# Nanobody mutations at the interface with an HrcA DNA-binding domain-containing protein

The target is a winged helix-turn-helix transcription repressor HrcA DNA-binding domain-containing protein from Haloarculaceae, possibly a single domain of it.

Target sequence: MSLSPHTVLVTLCDRYDATEEPVAPDTVADLCGESPADVIRVLRSLCGTEFVVETDDGYRPTITAREFLRLNVELEDVVAVDVVDG

Starting nanobody (the binder, numbered sequentially): QVQLQESGGGLVQAGGSLTLSCAVSGLTSSTKYLGWFRQAPGKEREFVAAINVRKGKTYYTDSVKGRFTISRDNAKNTVFLQMNSLKPEDTAVYYCAALARVRDDDSYYYIGKFYWGQGTQVTVSS

In silico complex, binder last:
């Protein structure tokens, strides 16, 4: 099963809500059970959106990401894996 | 390309009402949500309201729930934000937004892309 950007976003938000500190990519990877390299790629892609901000101390979710997840906006249609063999 | 143009902003007294409009063009099946955000000086842009394009389900941030209503006129491709019982805390630049399923250039992910209007100022005097 491929790593989903949605899973990374949820994991980041859950950790940030608990600590109120930017989250290191290794921490996200451990929580997802995925490789750090794959998680960093996803986090960098999410930084091109309104959902994630990179800081010197790691990554944090935006207010928008936290609100959308809290309100159960159906983000799996917009933050997803495109399974392409090639 | 999705294009968004807001109108209807202005100065209003606390307790008053205002309707924002957004003319939307260039919608495709990849456009999944339309909505409104706002940004006050020195603050991060924040979510206000959204509507799911296909399902019509609406979402509101807690501070506007019961006071603001998002609606859509499909025939004219227009999105509205009816704002009632306005408070000074509602003062901000309001942005119409679209959220689309767009593939990231360098990966196999859909990462969500926001398209923004230029914003309309709403000022609520006490």
């Amino acid at each position: 099963m491929s790593l989903s950007p949605h899973t990374v976003l949820v994991t980041l938000c859950d950790r940030y809500d608990a600590t109120e500190e930017p989250v290191a990519p290794d921490t996200v990877a451990d929580l997802c059970g995925e490789s750090p390299a794959d998680v960093i790629r996803v986090l960098r892609s999410l930084c091109g959106t309104e959902f994630v901000v990179e800081t010197d101390d790691g990554y944090r979710p935006t207010i928008t990401a936290r609100e959308f997840l809290r309100l159960n906006v159906e983000l799996e249609d917009v933050v997803a894996v495109d399974v392409v063999d090639g | 390309q999705v294009q968004l143009q807001e109108s209807g902003g202005g100065l209003v007294q606390a307790g008053g009402s205002l309707t924002l409009s957004c003319a939307v063009s260039g919608l495709t099946s990849s456009t999944k949500y339309l909505g409104w955000f706002r940004q006050a000086p020195g603050k991060e842009r924040e979510f206000v309201a959204a509507i799911n394009v296909r399902k019509g389900k609406t979402y509101y941030t807690d501070s506007v729930k019961g006071r603001f209503t998002i609606s859509r006129d499909n025939a004219k491709n227009t999105v509205f934000l009816q704002m009632n019982s306005l408070k000074p805390e509602d003062t901000a630049v309001y942005y119409c937004a679209a959220l689309a399923r767009v593939r990231d250039d360098d990966s196999y992910y859909y990462i969500g892309k926001f398209y923004w209007g230029q914003g309309t100022q709403v000022t609520v005097s006490s």

All structures and binding outcomes below are computed predictions, and none has been measured.

## Contacts from the three CDRs

Trial 1 makes Y59S in the binder's CDR2, where Tyr59 rests against target Val73. Predicted binding is greatly reduced relative to the starting design. The pose shifts, Ser59 meets target Leu71 instead, and binder Arg103 loses its salt bridge to target Asp82. Serine is probably too small to cover Val73 as the ring does.

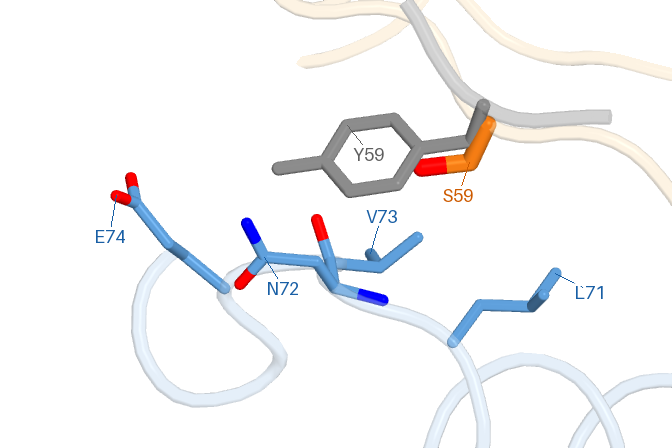
Y59S near target Leu71 and Val73, with the old side chain gray, the new one orange and target residues blue. Throughout, dashed lines are the polar contacts of just the one model drawn; the description keeps to bonds found in a majority of the models.

Trial 2 pairs A100I and I111T in CDR3. Ala100 only grazes target Val78, while Ile111 lies against target Ser45 and Thr49. Predicted binding is essentially unchanged, and the starting design remains the running best. Ile100 finds no stable partner and Thr111 keeps only Ser45, suggesting that the Thr49 contact contributes little here.

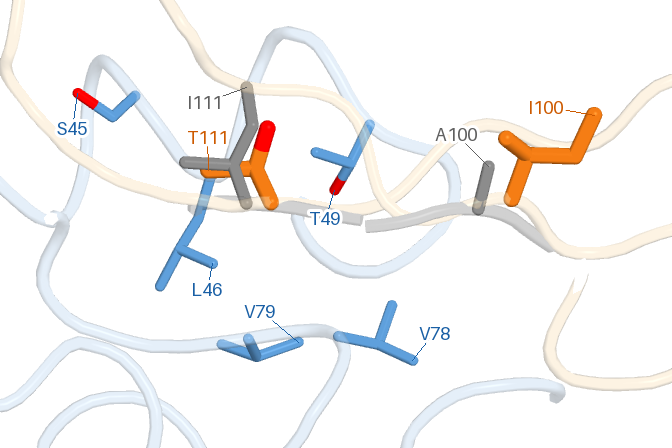
I111T and A100I with target Ser45, Thr49 and Val78.

Trial 3 combines N52E in CDR2 with L99R in CDR3. Asn52 brushes target Glu74, and Leu99 packs against target Phe51 and Val78. The variant underperforms in silico. Glu52 makes no lasting contact, Arg99 keeps both neighbours, and the binder's polar bonds to target Asp82 disappear. An acid near Glu74 or a charge in a hydrophobic patch could each be responsible.

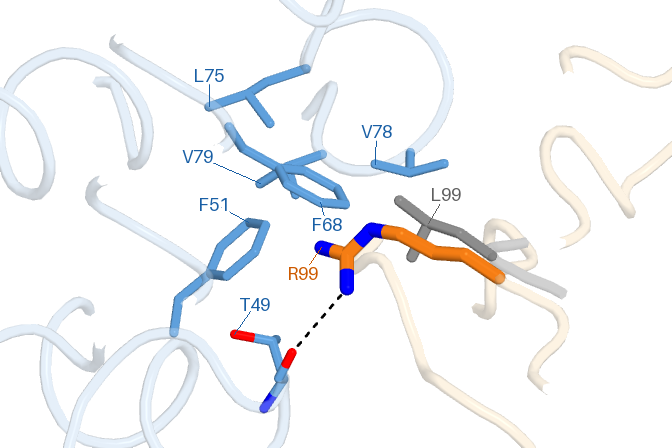
L99R with target Phe51, Phe68 and Val78.

Trial 4 introduces Y33H in CDR1. Tyr33 contacts target Val73 and hydrogen-bonds to the backbone of target Glu74. The mutation is predicted to impair binding. His33 still touches Val73 but lacks the hydrogen bond, probably because it cannot match the reach of the tyrosine hydroxyl.

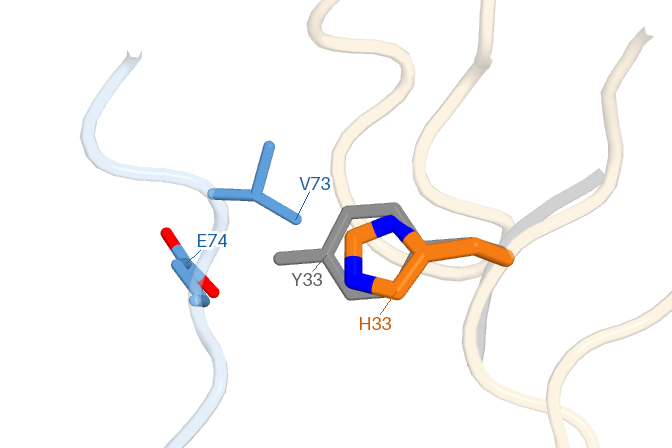
Y33H beside target Val73 and Glu74.

## CDR3 along the target's C-terminal segment

Trial 5 makes G112D, at a glycine that forms a backbone hydrogen bond with target Val78. Predicted binding is sharply reduced. Asp112 touches target Ala80, but the backbone bond is gone, and binder Arg101 leaves target Asp77 and Val78. This close approach of two backbones seems to leave little room for a side chain, particularly an acidic one facing an acidic target.

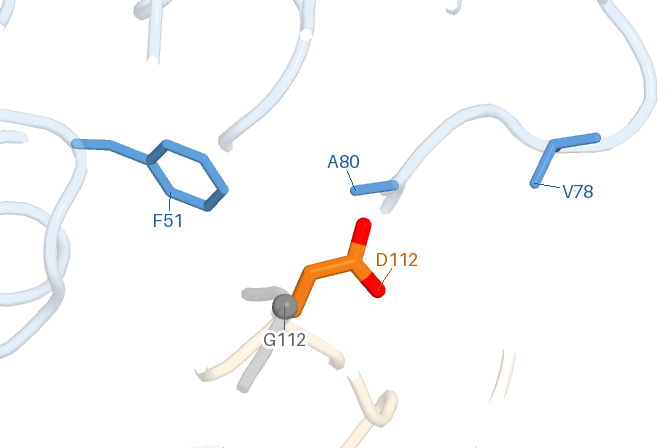
G112D with target Phe51, Val78 and Ala80.

Trial 6 enlarges a CDR3 aromatic with Y109W. Tyr109 sits on target Pro5, Val42 and Val81. The variant performs about as well as the running best in silico and is not retained. Trp109 keeps Pro5 and Val42, gives up Val81, and adds target Arg41 and a hydrogen bond to target Ser45. These gains and losses may cancel.

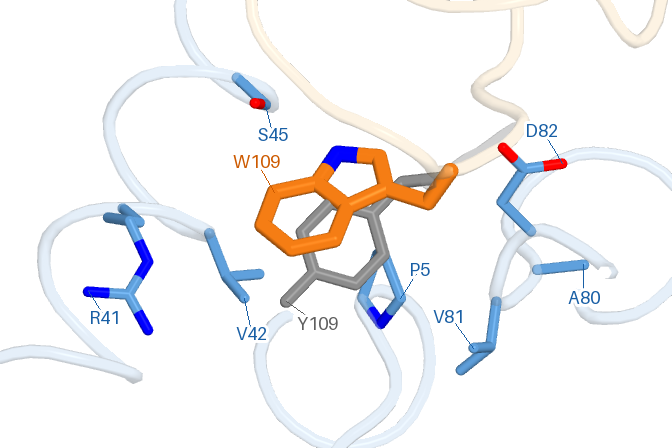
Y109W among target Pro5, Arg41, Val42, Ser45 and Val81.

Trial 7 makes I111L, replacing the isoleucine that contacts target Ser45 and Thr49. The variant outperforms the starting design in silico and becomes the running best. Leu111 touches target Pro5, Ser45 and Leu46 and forms a backbone hydrogen bond with target Val78. Leucine branches farther from the backbone than isoleucine, which plausibly lets it fit deeper between the target's helices.

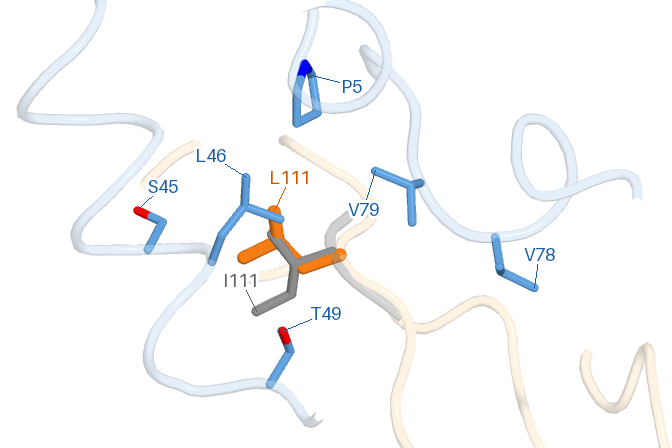
I111L with target Pro5, Ser45, Leu46, Thr49 and Val78.

## Aromatic and charged positions across the loops

Trial 8 combines Y59F, A100M and Y109N. Tyr59 covers target Val73, Ala100 skims target Val78, and Tyr109 spans target Pro5, Val42 and Val81. Predicted binding is reduced. Phe59 and Met100 preserve their contacts, whereas Asn109 retains only Pro5, and binder Tyr108 loses its backbone bond to target Asp82. Removing the ring at 109 is the likeliest cause, though it is not tested alone.

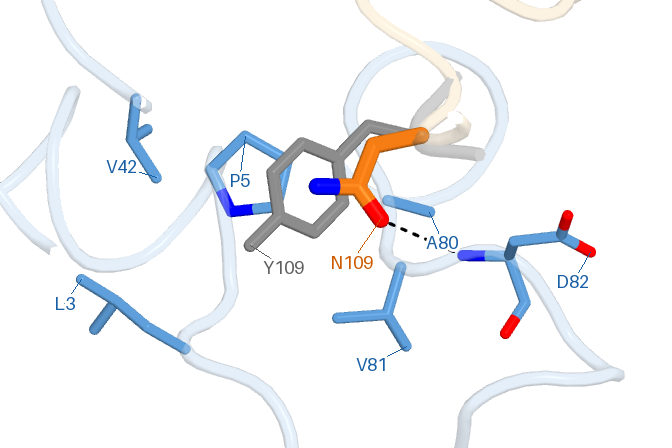
Y109N with target Pro5, Val42 and Val81.

Trial 9 brings together K55Y, L111S and F114Y. In CDR2, Lys55 forms a salt bridge with target Glu74. In CDR3, Leu111 contacts target Pro5, Ser45, Leu46 and Val78, and Phe114 contacts target Glu50, Phe51 and Phe68. The variant underperforms by a wide margin in silico and cannot be placed reliably on the target. Losing the charge, shrinking the leucine and adding a hydroxyl among aromatic rings may all contribute.

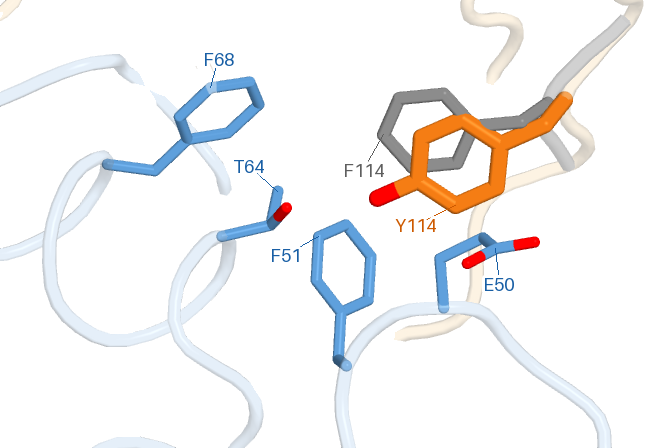
F114Y, overlaid on the earlier design's pose, with target Glu50, Phe51 and Phe68.

Trial 10 makes Y33R, Y109F and F114L. Tyr33 engages target Val73 and Glu74, Tyr109 target Pro5, Val42 and Val81, and Phe114 target Glu50, Phe51 and Phe68. Together the mutations are predicted to impair binding severely. The binding mode is uncertain, so contacts offer no explanation, although the loss of the rings at 33 and 114 is a reasonable suspect.

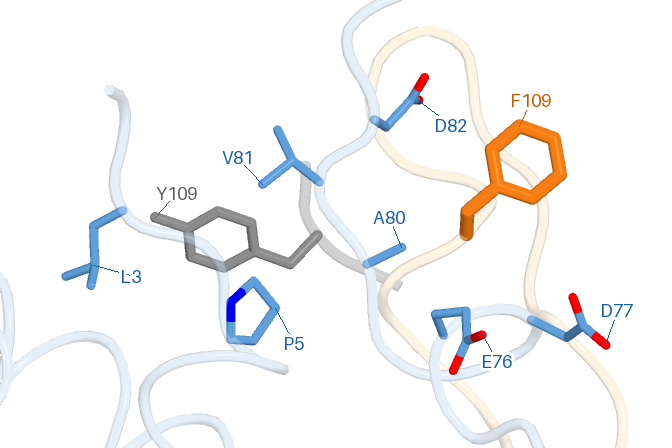
Y109F, overlaid on the earlier design's pose, with target Pro5, Ala80 and Val81.

Trial 11 combines K32Y in CDR1 with Y108D and Y110D in CDR3. Lys32 touches target Val78, and Tyr108 makes a backbone bond to target Asp82. Tyr110 bonds to the backbone of target Ala80 and lies against Ala80 and Asp82. Predicted binding is greatly reduced. Tyr32 adds target Asp77, but Asp108 loses its backbone bond, and Asp110, while keeping its own, sits close to Asp82. Charge repulsion is a likely contributor.

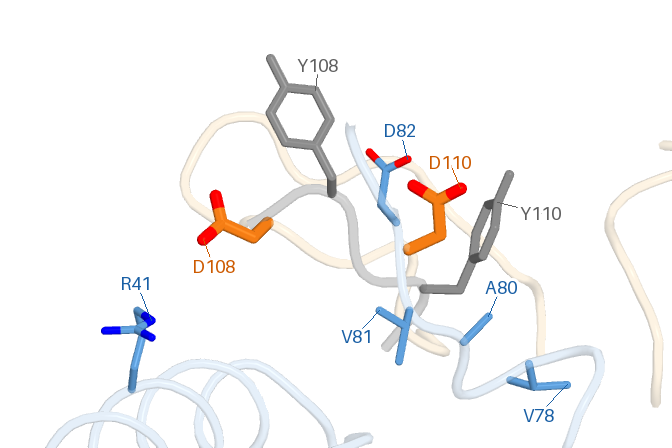
Y110D and Y108D with target Arg41, Ala80 and Asp82.

Trial 12 pairs Y59R with R101E in CDR3. Tyr59 contacts target Val73, and Arg101 contacts target Val78. The variant underperforms heavily in silico, with no dependable pose. Either change could be the cause, since one removes the ring from Val73 and the other puts a negative charge near target Asp77.

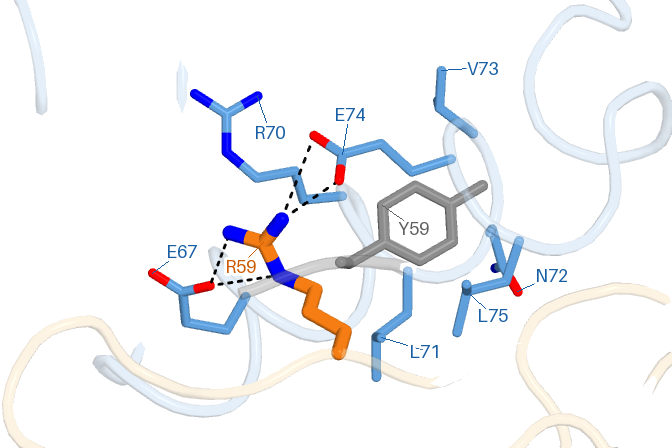
Y59R near target Arg70, Leu71 and Val73.

Trial 13 makes K32R and Y109F. Lys32 rests on target Val78, and Tyr109 on target Pro5, Val42 and Val81. Predicted binding is improved, and both mutations join the running best. Arg32 keeps Val78 and adds a salt bridge to target Asp77. Phe109 preserves the tyrosine's contacts, although binder Tyr108 loses its backbone bond to target Asp82. The salt bridge is a plausible source of the gain, but neither mutation is isolated.

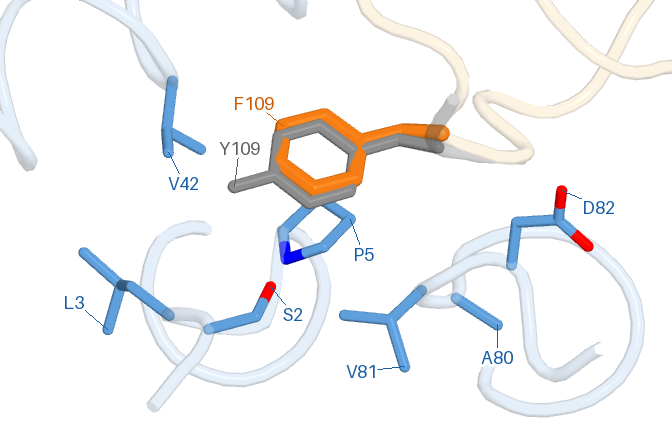
Y109F with target Pro5, Val42 and Val81.

Trial 14 combines Y33R and F109L. Tyr33 contacts target Val73 and the Glu74 backbone, while Phe109 covers target Pro5, Val42 and Val81. The pair is predicted to impair binding strongly, and no well-defined complex emerges. Y33R is shared with trial 10, which casts suspicion on arginine there, but the ring at 109 is also missing.

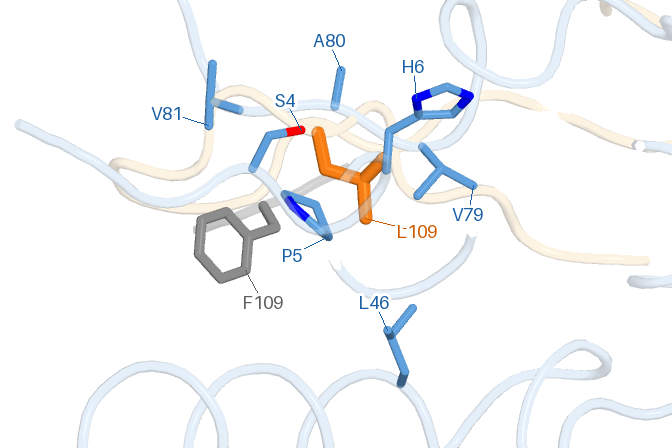
F109L, overlaid on the earlier design's pose, with target Pro5, Leu46 and Val81.

## CDR3 and its neighbours around target Val78

Trial 15 makes T58L in CDR2 with L99I and Y108K in CDR3. Thr58 has no stable target contact, Leu99 touches target Phe51 and Val78, and Tyr108 now only brushes target Asp82. The variant outperforms the running best in silico, and all three mutations are carried forward. Ile99 trades Phe51 for target Phe68, which binder Phe114 releases. Leu58 stays clear of the target, and Lys108 remains marginal. The contacts do not clearly explain the gain, though added positive charge may suit this acidic surface.

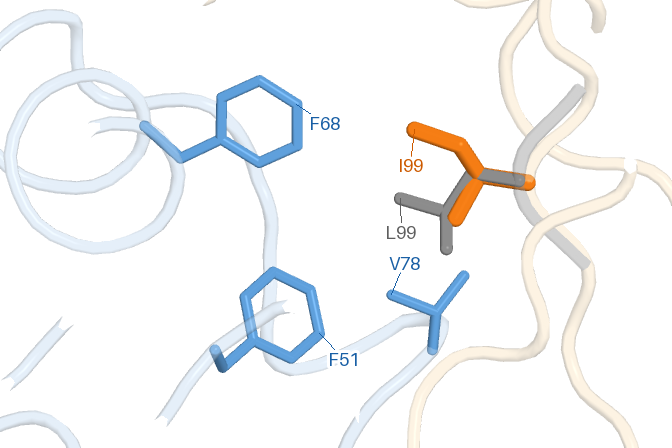
L99I with target Phe51, Phe68 and Val78.

Trial 16 shortens a side chain with L111V. In the running best, Leu111 contacts target Pro5, Ser45 and Thr49. Predicted binding is much reduced. Val111 keeps Thr49 and forms a backbone bond to target Val78, but misses Pro5 and Ser45. Binder Arg32 and Arg54 also lose their salt bridges to target Asp77. Like isoleucine and threonine, valine branches next to the backbone and appears unable to reach Pro5.

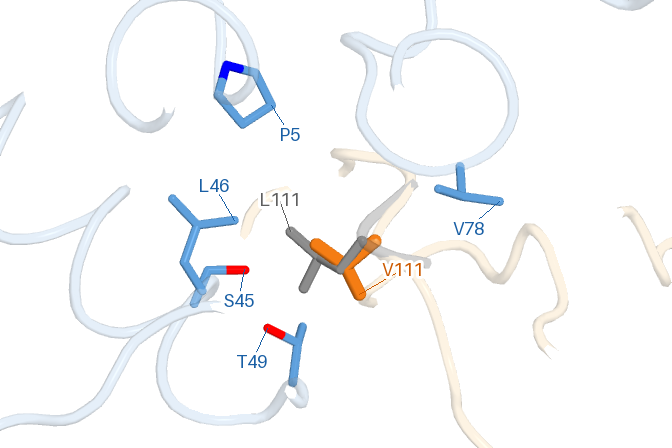
L111V with target Pro5, Ser45, Thr49 and Val78.

Trial 17 combines K108V, Y110H and G112A. Lys108 grazes target Asp82, Tyr110 lies on target Ala80 and Asp82, and Gly112 bonds to the backbone of target Val78. The variant underperforms in silico. Val108 and His110 gain hydrogen bonds to Asp82, and Ala112 keeps its backbone bond while touching target Phe51 and Val78. However, binder Arg32 loses its salt bridge to target Asp77. Crowding at 112 or the lost lysine charge may outweigh the new bonds.

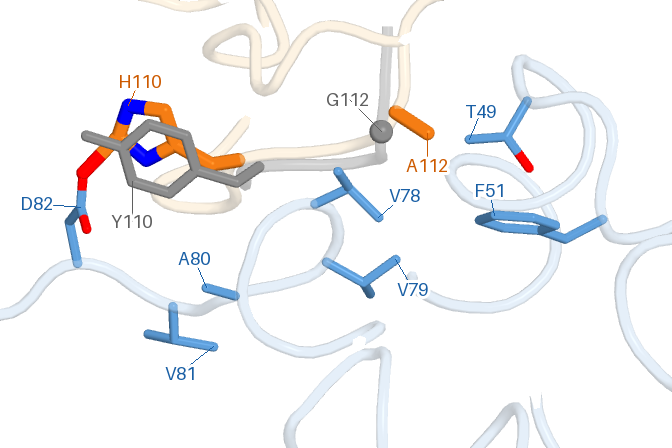
Y110H and G112A with target Phe51, Val78, Ala80 and Asp82.

Trial 18 makes R101G, L111I and G112N. Arg101 now hydrogen-bonds to the backbone of target Asp77, Leu111 contacts target Pro5, Ser45 and Thr49, and Gly112 pairs with the target's Val78 backbone. Predicted binding is greatly reduced. Gly101 loses contact, Ile111 misses Pro5, and Asn112 bonds to the backbone of target Leu75 instead of Val78. The binder's salt bridges to Asp77 also vanish. Each mutation removes an interaction, so the loss cannot be assigned to one.

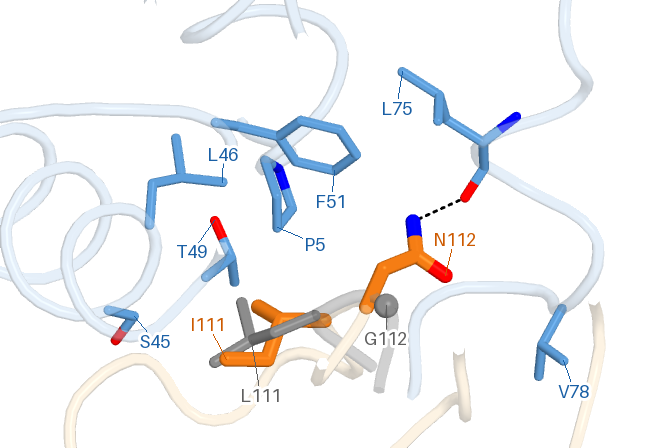
L111I and G112N with target Pro5, Ser45, Phe51, Leu75 and Val78.

Trial 19 makes R101K, replacing the arginine that bonds to the backbone of target Asp77. The mutation is predicted to impair binding. Lys101 lies against target Asp77 and Val78 without that hydrogen bond. Because the charge is conserved, arginine's reach and hydrogen-bonding geometry probably matter here.

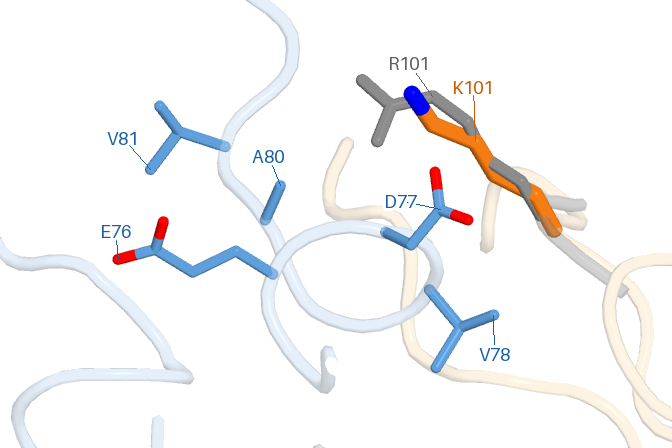
R101K beside target Asp77 and Val78.

## The whole interface

The best design overall is that of trial 15, carrying K32R, T58L, L99I, Y108K, Y109F and I111L. It outperforms the starting design by a large margin in silico, and its interface is predicted with confidence.

Final nanobody: QVQLQESGGGLVQAGGSLTLSCAVSGLTSSTRYLGWFRQAPGKEREFVAAINVRKGKLYYTDSVKGRFTISRDNAKNTVFLQMNSLKPEDTAVYYCAAIARVRDDDSKFYLGKFYWGQGTQVTVSS

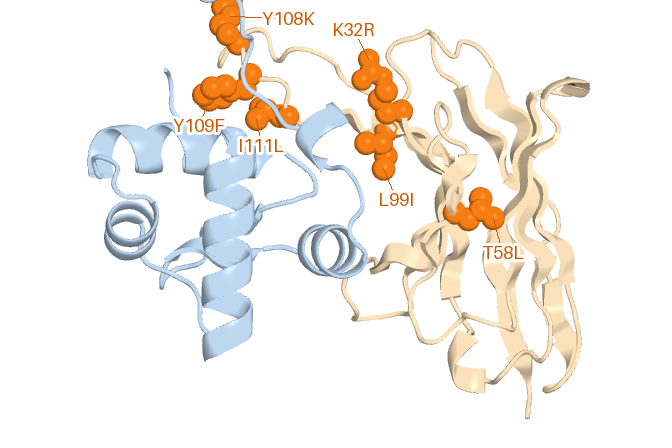
The final complex, with the target pale blue, the binder pale orange and side chains that differ from the start as orange spheres.

The predictions favor a CDR3 that runs closely along target Val78 to Asp82, held by backbone bonds from binder Tyr110 and Gly112. Around it, they favor leucine at binder position 111 reaching target Pro5, an aromatic ring at 109 over target Pro5 and Val42, and an aliphatic residue at 99 against target Val78. Binder Tyr33 and Tyr59 cover target Val73, with Tyr33 also bonding to the Glu74 backbone.

The target's acidic residues are met by basic ones on the binder: Arg32 and Arg54 at Asp77, Lys55 at Glu74 and Arg103 at Asp82. Arginine is preferred to lysine at binder position 101. Binder Phe114 contacts target Glu50 and Phe51, but is never varied alone. The framework, untested here, adds Phe37 and Phe47 against target Phe68, and salt bridges from Glu44 and Asp62 to target Arg60 and Arg70, respectively.

The predictions argue against new acidic residues facing target Glu74 to Asp82, a side chain at binder position 112, valine in place of Leu111, and removal of the rings at 33, 59 or 109. The evidence is firmest for Y59S, Y33H, G112D, I111L, L111V and R101K, each of which is tested on its own.